Client: My target is a phasin protein from the Rhizobium/Agrobacterium group: MTEFQDIRIVELSEGESGAAEGPLTTMVLQLSADTPAAWSDAFNETWKGRASVMRRAATACGGTITSACMPYELQSQITEMNKIIAETNAFYRHSVEQAAARQDLELKHLKATLKYD

My starting binder is this nanobody: EVQLVESGGGVVQPGRSLRLSCAASGFSFYIFGLHWVRQAPGKGLEWIGNIKLLDETSYNPSLKSLVTISRDDSTNTLYLQMNSLRAEDTAIYYCARSRFVSRPIDYWGKGTLVTVSS

Co-folded model of the target and the binder:
């Protein structure tokens, strides 16, 4: 099974959320699956590189996205995260599908050159 | 701090090959679109090609048979291999990056000069 299934936010993790970071609260959002390393890196670079109006850090790692924010900000953070998640899903899916197609062609090329006598 | 530093330029004879390097730092190298672009004297920018996640490459059709783009993720280095160089390949060669979702180039290197001359 090499098919990537789109990743989505499932719920706020009450058990992992709530710690204070100065005036902010740590919020942990559970994802629908563990993220591949390239998926997480792509999400994190996109989040980090958004325009200067981005005030809160967020990090995707494994099966969660963690951010420190004011609780009243969380819904708007999720809205922005969902935009980037959609972009990240599309990016990652394209990349793995393209690589698999390339590998299949390379194997067919190799097979065409082999002799079995 | 994002940095892109080209090297490997210089004077080379027609018909020979040359490999340019671009050392990258300050970002997750392997997930960005990494581009080579050149500018010949008196001309505009000419896109050469790019490489993306999992080594997906695209090339300017007019240059495709003459160049190869590769990278080494362990050293965060982008490469441009140029073969059968001609005088018209004389240019400043830049590496550049773009975000992965059809975004414009957001960082450029300073460039390295390649002169193809007898």
């Amino acid at each position: 099974m090499t098919e990537f299934q789109d990743i989505r936010i499932v719920e706020l993790s009450e058990g992992e959320s709530g710690a204070a970071e100065g005036p902010l609260t740590t919020m942990v959002l559970q994802l629908s699956a563990d993220t591949p390393a390239a998926w997480s890196d792509a999400f994190n670079e996109t989040w980090k590189g958004r325009a200067s109006v981005m005030r809160r850090a967020a990090t995707a790692c494994g099966g969660t996205i963690t951010s420190a924010c004011m609780p009243y900000e969380l819904q708007s953070q999720i809205t922005e995260m969902n935009k980037i998640i959609a972009e990240t899903n599309a990016f990652y899916r394209h990349s793995v599908e393209q690589a698999a197609a390339r590998q299949d062609l390379e194997l067919k090329h190799l097979k065409a050159t082999l002799k079995y006598d | 701090e994002v940095q892109l530093v080209e090297s490997g330029g210089g004077v080379v004879q027609p018909g020979r090959s040359l490999r340019l390097s671009c050392a990258a730092s300050g970002f997750s190298f392997y997930i960005f679109g990494l581009h080579w672009v050149r500018q010949a004297p008196g001309k505009g920018l000419e896109w050469i090609g790019n490489i993306k996640l999992l080594d997906e490459t695209s090339y300017n059709p007019s240059l495709k048979s003459l160049v190869t783009i590769s990278r080494d993720d362990s050293t965060n280095t982008l490469y441009l291999q140029m073969n059968s160089l001609r005088a018209e390949d004389t240019a400043i060669y830049y590496c550049a990056r773009s975000r992965f979702v059809s975004r414009p180039i957001d960082y450029w290197g300073k460039g390295t000069l390649v002169t193809v001359s007898s």

How does it sit?

Consultant: Every structure, gain, loss and tie here is a computed estimate, not a measurement. Numbering is sequential along each chain, without an antibody scheme.

The nanobody lies against target helices. In CDR1, Tyr30 rests on target Ala38 and hydrogen-bonds to Asp41, while binder Ser28, Ile31 and Phe32 gather around target Glu45. In CDR2, Leu53 and Leu54 cover a patch including target Phe91, Ser95 and Ala99. In CDR3, Phe100 meets target Ala42 and Phe91, Arg99 hydrogen-bonds to the target's Glu45 backbone, and Arg103 forms a salt bridge with target Glu87.

Client: Would the L53M/E56Y variant outcompete the starting design for the target?

Consultant: No, it is predicted to lose heavily. Leu53 normally nestles against target Ala38, Phe91 and Ser95, and Glu56 hydrogen-bonds to target His94. The variant has no reliable placement, and the two changes cannot be judged separately.

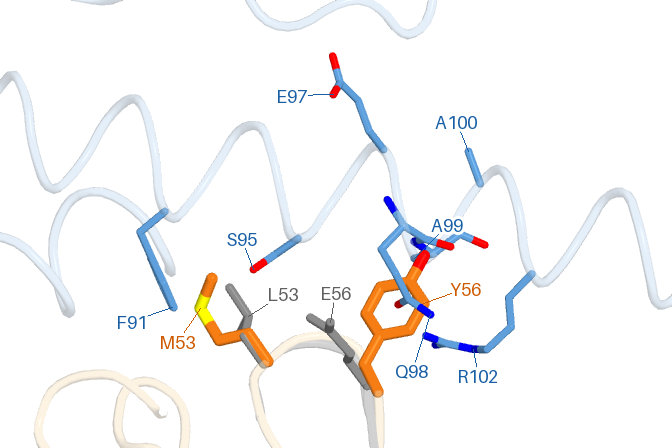
L53M/E56Y overlaid on the earlier pose, with old side chains gray, new ones orange, and target residues including Phe91, Ser95 and Gln98 blue. Only one of the repeated predictions is pictured each time, with dashes for its possible hydrogen bonds; the discussion ignores those that don't recur across predictions.

Client: Does S28K/L34M/P104I hurt binding?

Consultant: No, it is predicted to help, and all three changes carry forward. Ser28's hydrogen bonds to target Glu45 give way to a salt bridge from Lys28 to target Asp41, although binder Arg103 loses its own bridge. Lysine plausibly suits this acidic patch, but Met34 and Ile104, which make no lasting target contact, could contribute indirectly.

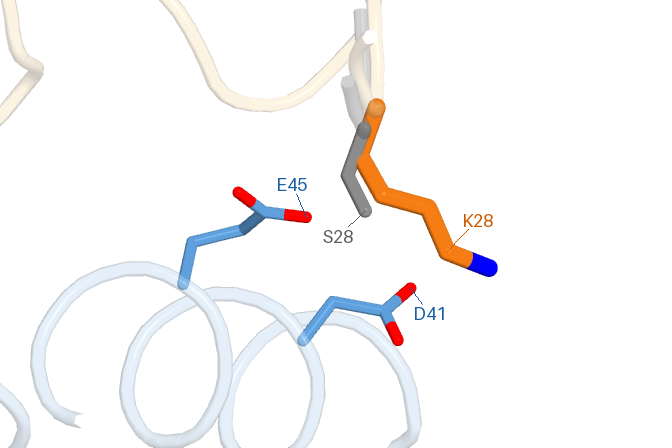
S28K beside target Asp41 and Glu45.

Client: Does Y30P/E56T weaken binding?

Consultant: Yes, predicted binding is far weaker, and how the variant would sit is unclear. Proline removes Tyr30's ring from target Ala38 and its hydrogen bond to target Asp41, and may distort CDR1. Threonine may be too short to reach target His94 as Glu56 does. Either change could be responsible.

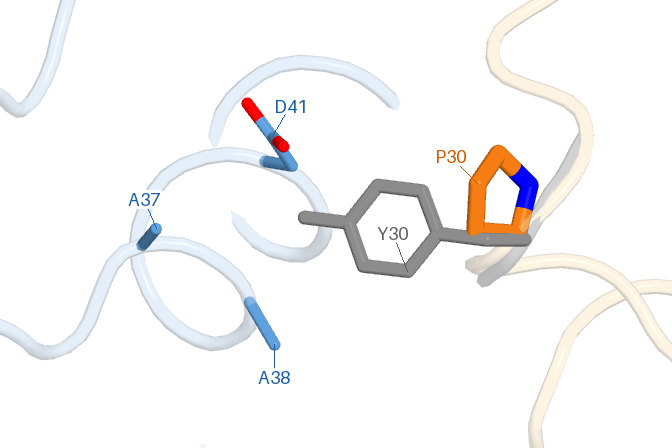
Y30P overlaid on the earlier pose near target Ala37, Ala38 and Asp41.

Client: Is I31V enhancing, neutral or detrimental for affinity?

Consultant: Neutral, by prediction, and Ile31 stays. The shorter valine still touches target Asp41 and Ala42 but loses Glu45, suggesting that contact is dispensable. Binder Lys28 also trades its salt bridge for a backbone hydrogen bond to Glu45.

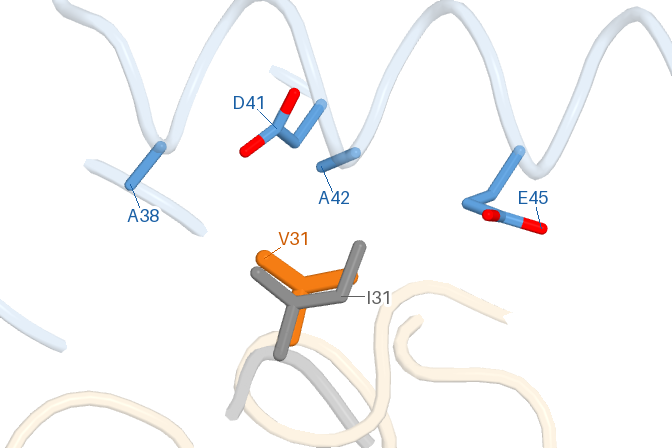
I31V among target Ala38, Asp41, Ala42 and Glu45.

Client: What would you expect from Y30F/R99S?

Consultant: Expect much weaker binding, with no dependable binding position. Phenylalanine lacks the hydroxyl that Tyr30 offers target Asp41, while Arg99 only grazes target Glu45 and Thr46 beforehand. That casts suspicion on Y30F, though this trial does not isolate it.

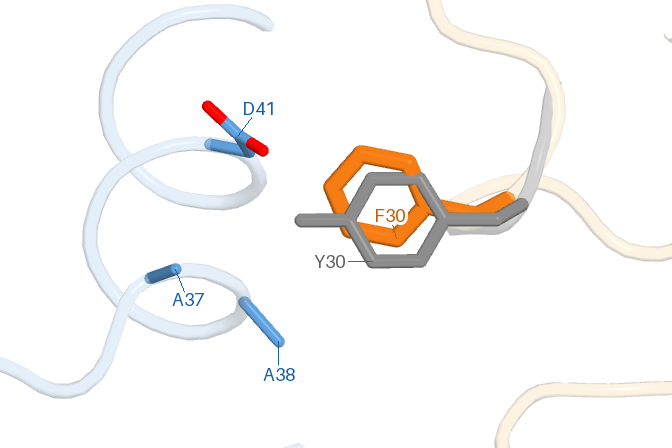
Y30F overlaid on the earlier pose near target Ala37, Ala38 and Asp41.

Client: Does Y30G/F32G/F100Y reduce affinity?

Consultant: Yes, computed affinity falls sharply, without a settled arrangement. The glycines remove rings that lie against target Ala38, Asp41 and Glu45, and may loosen CDR1. Any effect of Tyr100, replacing a ring beside target Ala42 and Phe91, is masked.

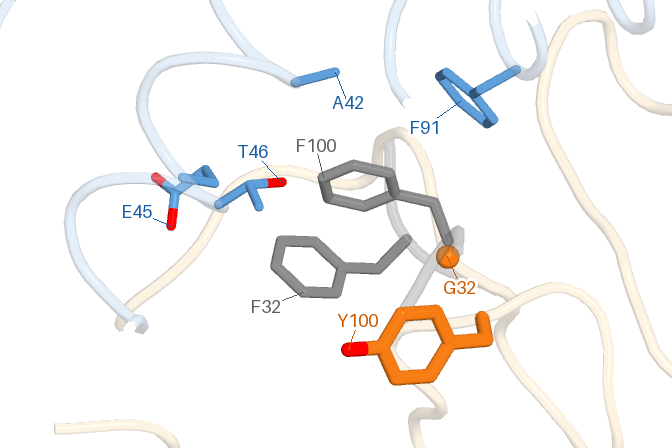
F100Y and F32G overlaid on the earlier pose near target Ala42, Glu45 and Phe91.

Client: Would Y30F alone outcompete the best design so far?

Consultant: No, it is expected to lose badly, and the nanobody cannot be placed with confidence. Only a hydroxyl is removed, so the hydrogen bond from Tyr30 to target Asp41 probably anchors the interface. This change could by itself account for the Y30F/R99S result.

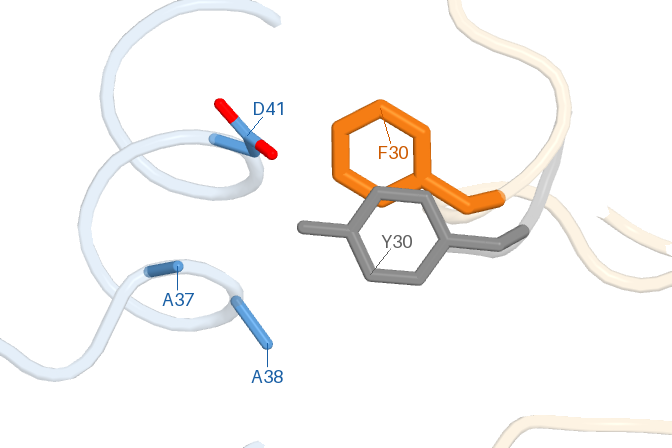
Y30F overlaid on the earlier pose beside target Ala38 and Asp41.

Client: Does Y30F/I31N/F100M hurt binding?

Consultant: Yes, predicted binding suffers greatly, and the variant's contacts are uncertain. Asparagine puts a polar group where Ile31 meets target Asp41, Ala42 and Glu45, and methionine replaces the ring beside target Phe91. With Y30F present, neither can be assessed.

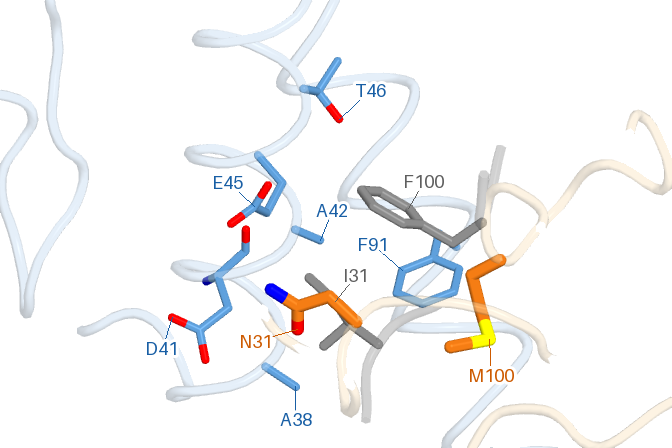
I31N and F100M overlaid on the earlier pose near target Asp41, Ala42 and Phe91.

Client: Does F100L weaken binding?

Consultant: No, it strengthens it in the predictions, and Leu100 is kept. Like phenylalanine, it sits against target Ala42 and Phe91, so an aromatic ring is unnecessary here. A smaller side chain may fit more comfortably, but the unchanged partners do not explain the gain.

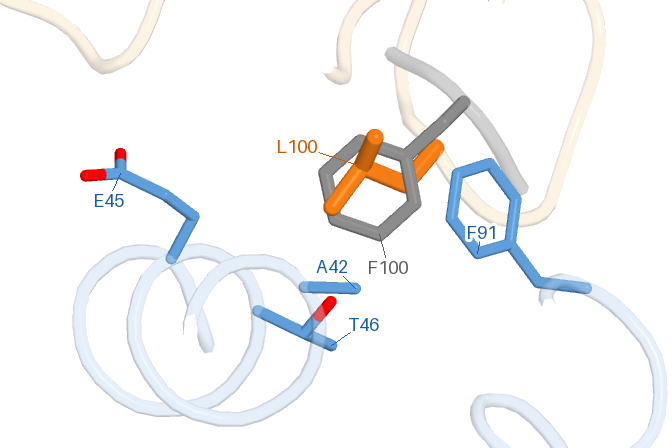
F100L beside target Ala42, Thr46 and Phe91.

Client: How would you classify Y30W/F32N/L54I: enhancing, neutral or detrimental?

Consultant: Detrimental, by a wide predicted margin, and no clear pose emerges. Tryptophan lacks Tyr30's hydroxyl, asparagine removes the ring against target Glu45, and isoleucine reshapes the side chain touching target Ser95 and Ala99. Any of these could contribute.

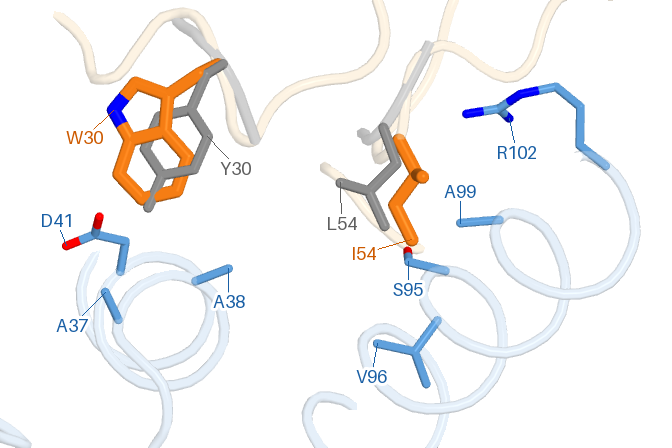
L54I and Y30W overlaid on the earlier pose near target Asp41, Ser95 and Ala99.

Client: What should I expect if K28N/F32R is applied?

Consultant: Expect far weaker binding. Arg32 gains a salt bridge with target Glu45, and Asn28 makes a backbone hydrogen bond to it. However, position 28 leaves target Asp41, and binder Ile31, Glu56 and Val101 lose interactions with target Glu45, His94 and Glu87, respectively. A new charge pair apparently cannot repay those scattered losses.

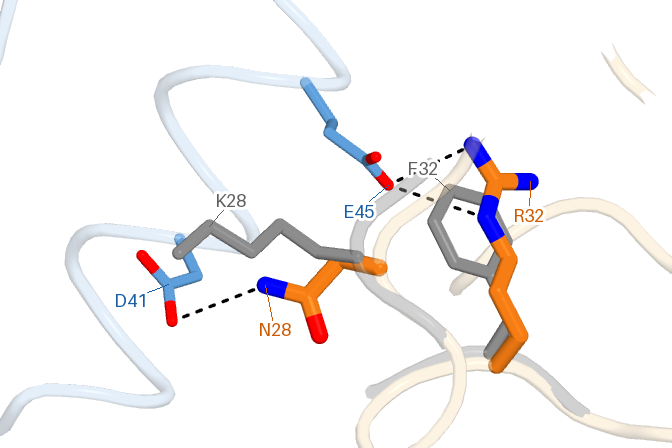
K28N/F32R beside target Asp41 and Glu45.

Client: Does Y30F/F32A reduce affinity?

Consultant: Yes, modelled affinity drops steeply, with no trustworthy fit. Both the hydroxyl for target Asp41 and the ring against target Glu45 disappear. Since Y30F is damaging alone, alanine's separate cost is unknown.

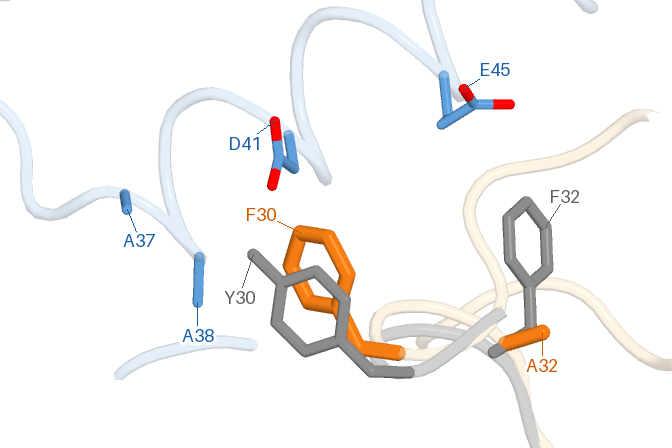
Y30F/F32A overlaid on the earlier pose near target Ala38, Asp41 and Glu45.

Client: Would L100T/R103G outcompete the best design so far?

Consultant: Yes, it is predicted to, and both changes carry forward. Thr100 keeps leucine's partners, target Ala42 and Phe91, while position 103 makes no stable contact before or after. Binder Arg99 regains its hydrogen bond to the target's Glu45 backbone as Lys28 and Ile31 lose touch with that residue. CDR3 may be settling better, but neither change can take sole credit.

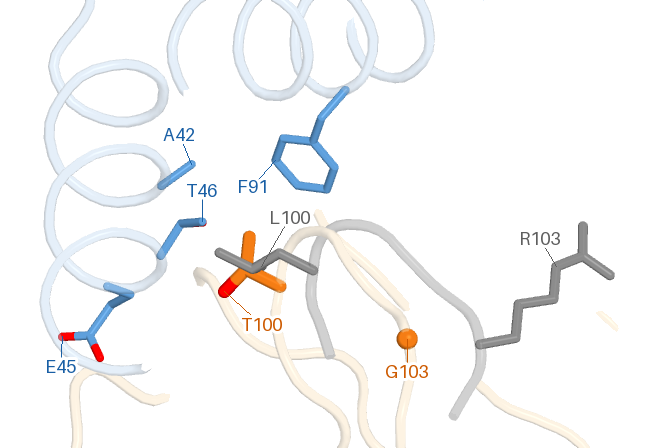
L100T/R103G with target Ala42, Glu45 and Phe91.

Client: Does K28N/Y30L/F32R hurt binding?

Consultant: Yes, the variant is predicted to fall far behind, without a definite placement. It removes both Lys28's salt bridge and Tyr30's hydrogen bond to target Asp41, and replaces Phe32 against target Glu45. K28N/F32R already fares poorly with the tyrosine intact.

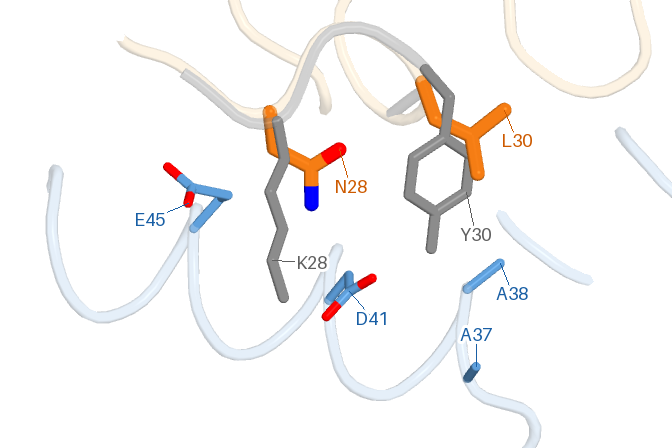
Y30L and K28N overlaid on the earlier pose near target Asp41 and Glu45.

Client: Does Y30F weaken binding in the best design so far?

Consultant: Yes, it is predicted to weaken it greatly, and the pose is again unresolved. The revised CDR3 apparently cannot make up for losing Tyr30's hydrogen bond to target Asp41.

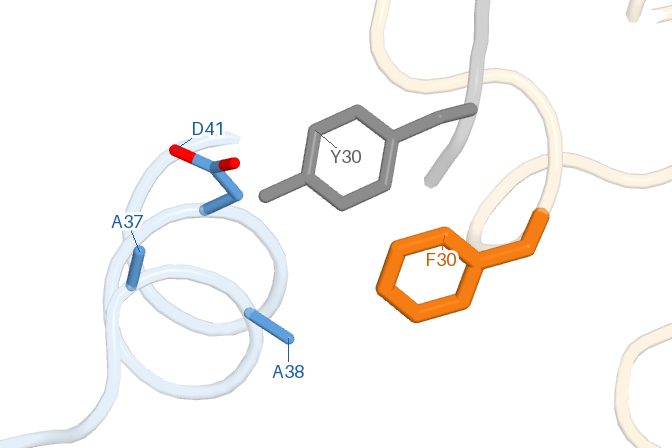
Y30F beside target Ala37, Ala38 and Asp41.

Client: Is I31R/F32K enhancing, neutral or detrimental?

Consultant: Severely detrimental in the predictions, which offer no convincing complex. Ile31 normally fits against target Ala38, Asp41 and Ala42, and Phe32 against target Glu45. Despite the nearby acids, long positive side chains seem poor substitutes for that nonpolar packing.

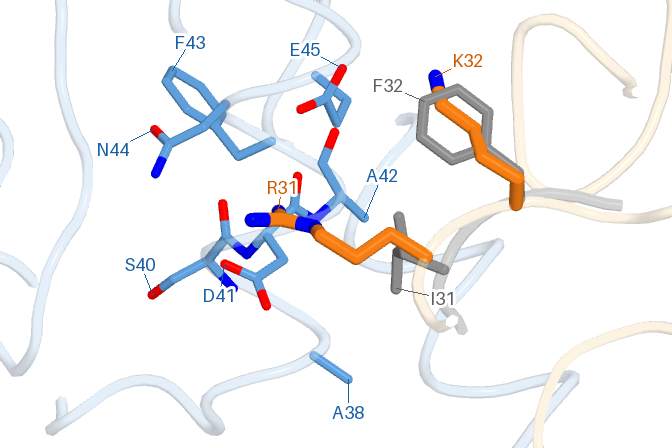
I31R/F32K overlaid on the earlier pose near target Asp41, Ala42 and Glu45.

Client: What would you expect from K28D/L54H/D55S?

Consultant: Expect much weaker binding, with the binding position left unclear. Asp28 may repel target Asp41, which lysine attracts. Histidine brings a polar ring where Leu54 touches target Ser95, Val96 and Ala99, while the replaced Asp55 only brushes target Arg102. Their individual shares are unknown.

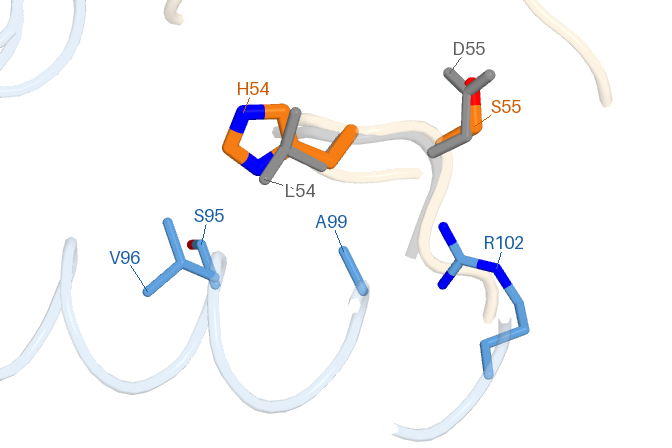
L54H and D55S overlaid on the earlier pose near target Val96, Ala99 and Arg102.

Client: Does V101Y reduce affinity?

Consultant: Yes, predicted affinity decreases sharply. Val101 rests on target Glu87 and Phe91. Tyrosine keeps those partners and adds hydrogen bonds to target Thr46, Thr88 and the Ala42 backbone. But binder Ile31 shifts from target Ala38 and Ala42 toward Glu45, and binder Arg99 loses its hydrogen bond. The bulky ring probably wins its contacts by displacing the rest of the interface.

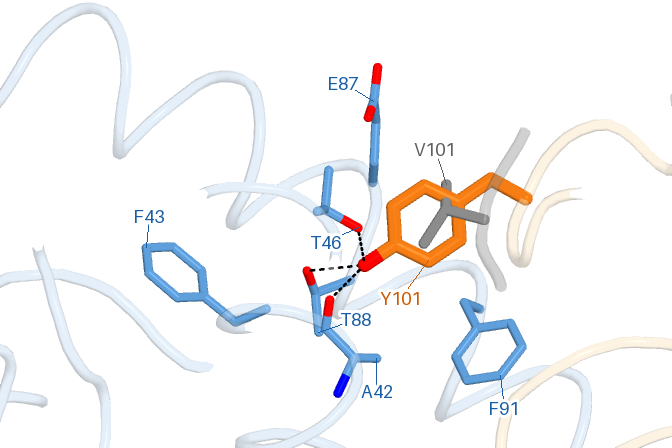
V101Y among target Ala42, Thr46, Glu87, Thr88 and Phe91.

Client: Which design comes out best overall?

Consultant: The one carrying S28K/L34M/F100T/R103G/P104I, which is predicted to bind far better than the start, with a confidently modelled interface: EVQLVESGGGVVQPGRSLRLSCAASGFKFYIFGMHWVRQAPGKGLEWIGNIKLLDETSYNPSLKSLVTISRDDSTNTLYLQMNSLRAEDTAIYYCARSRTVSGIIDYWGKGTLVTVSS

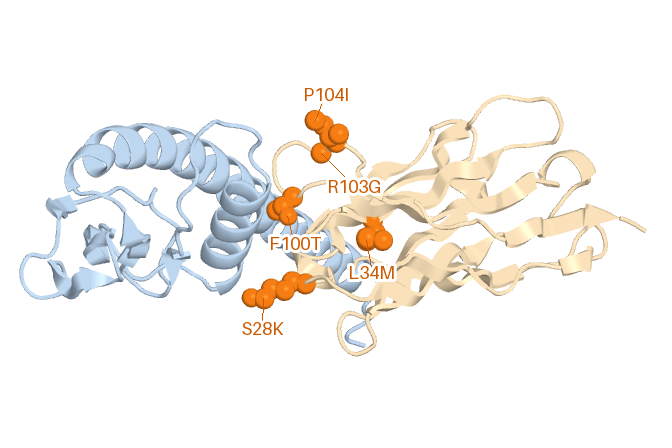
The whole final complex, with the target pale blue, the binder pale orange and side chains differing from the start as orange spheres.

Client: What does this target want from a binder?

Consultant: Most clearly, the predictions favor tyrosine at binder position 30, with its ring on target Ala38 and its hydroxyl bonded to Asp41. Around it they favor Lys28 pairing with that same acid, a branched nonpolar residue at 31, either isoleucine or valine, and Phe32 against target Glu45.

In CDR2, they favor keeping Leu53 and Leu54 on the helix around target Ser95, and Glu56 bonded to target His94. The evidence there, as at binder positions 28 and 32, comes only from combined changes. In CDR3, they favor compact side chains beside target Phe91, threonine or leucine at 100 and valine at 101, with Arg99 reaching the target's Glu45 backbone.

They argue against removing Tyr30's hydroxyl, making positions 31 and 32 both positive, or putting a bulky tyrosine at 101. An added salt bridge or hydrogen bond appears to be a poor bargain when it disturbs the existing fit.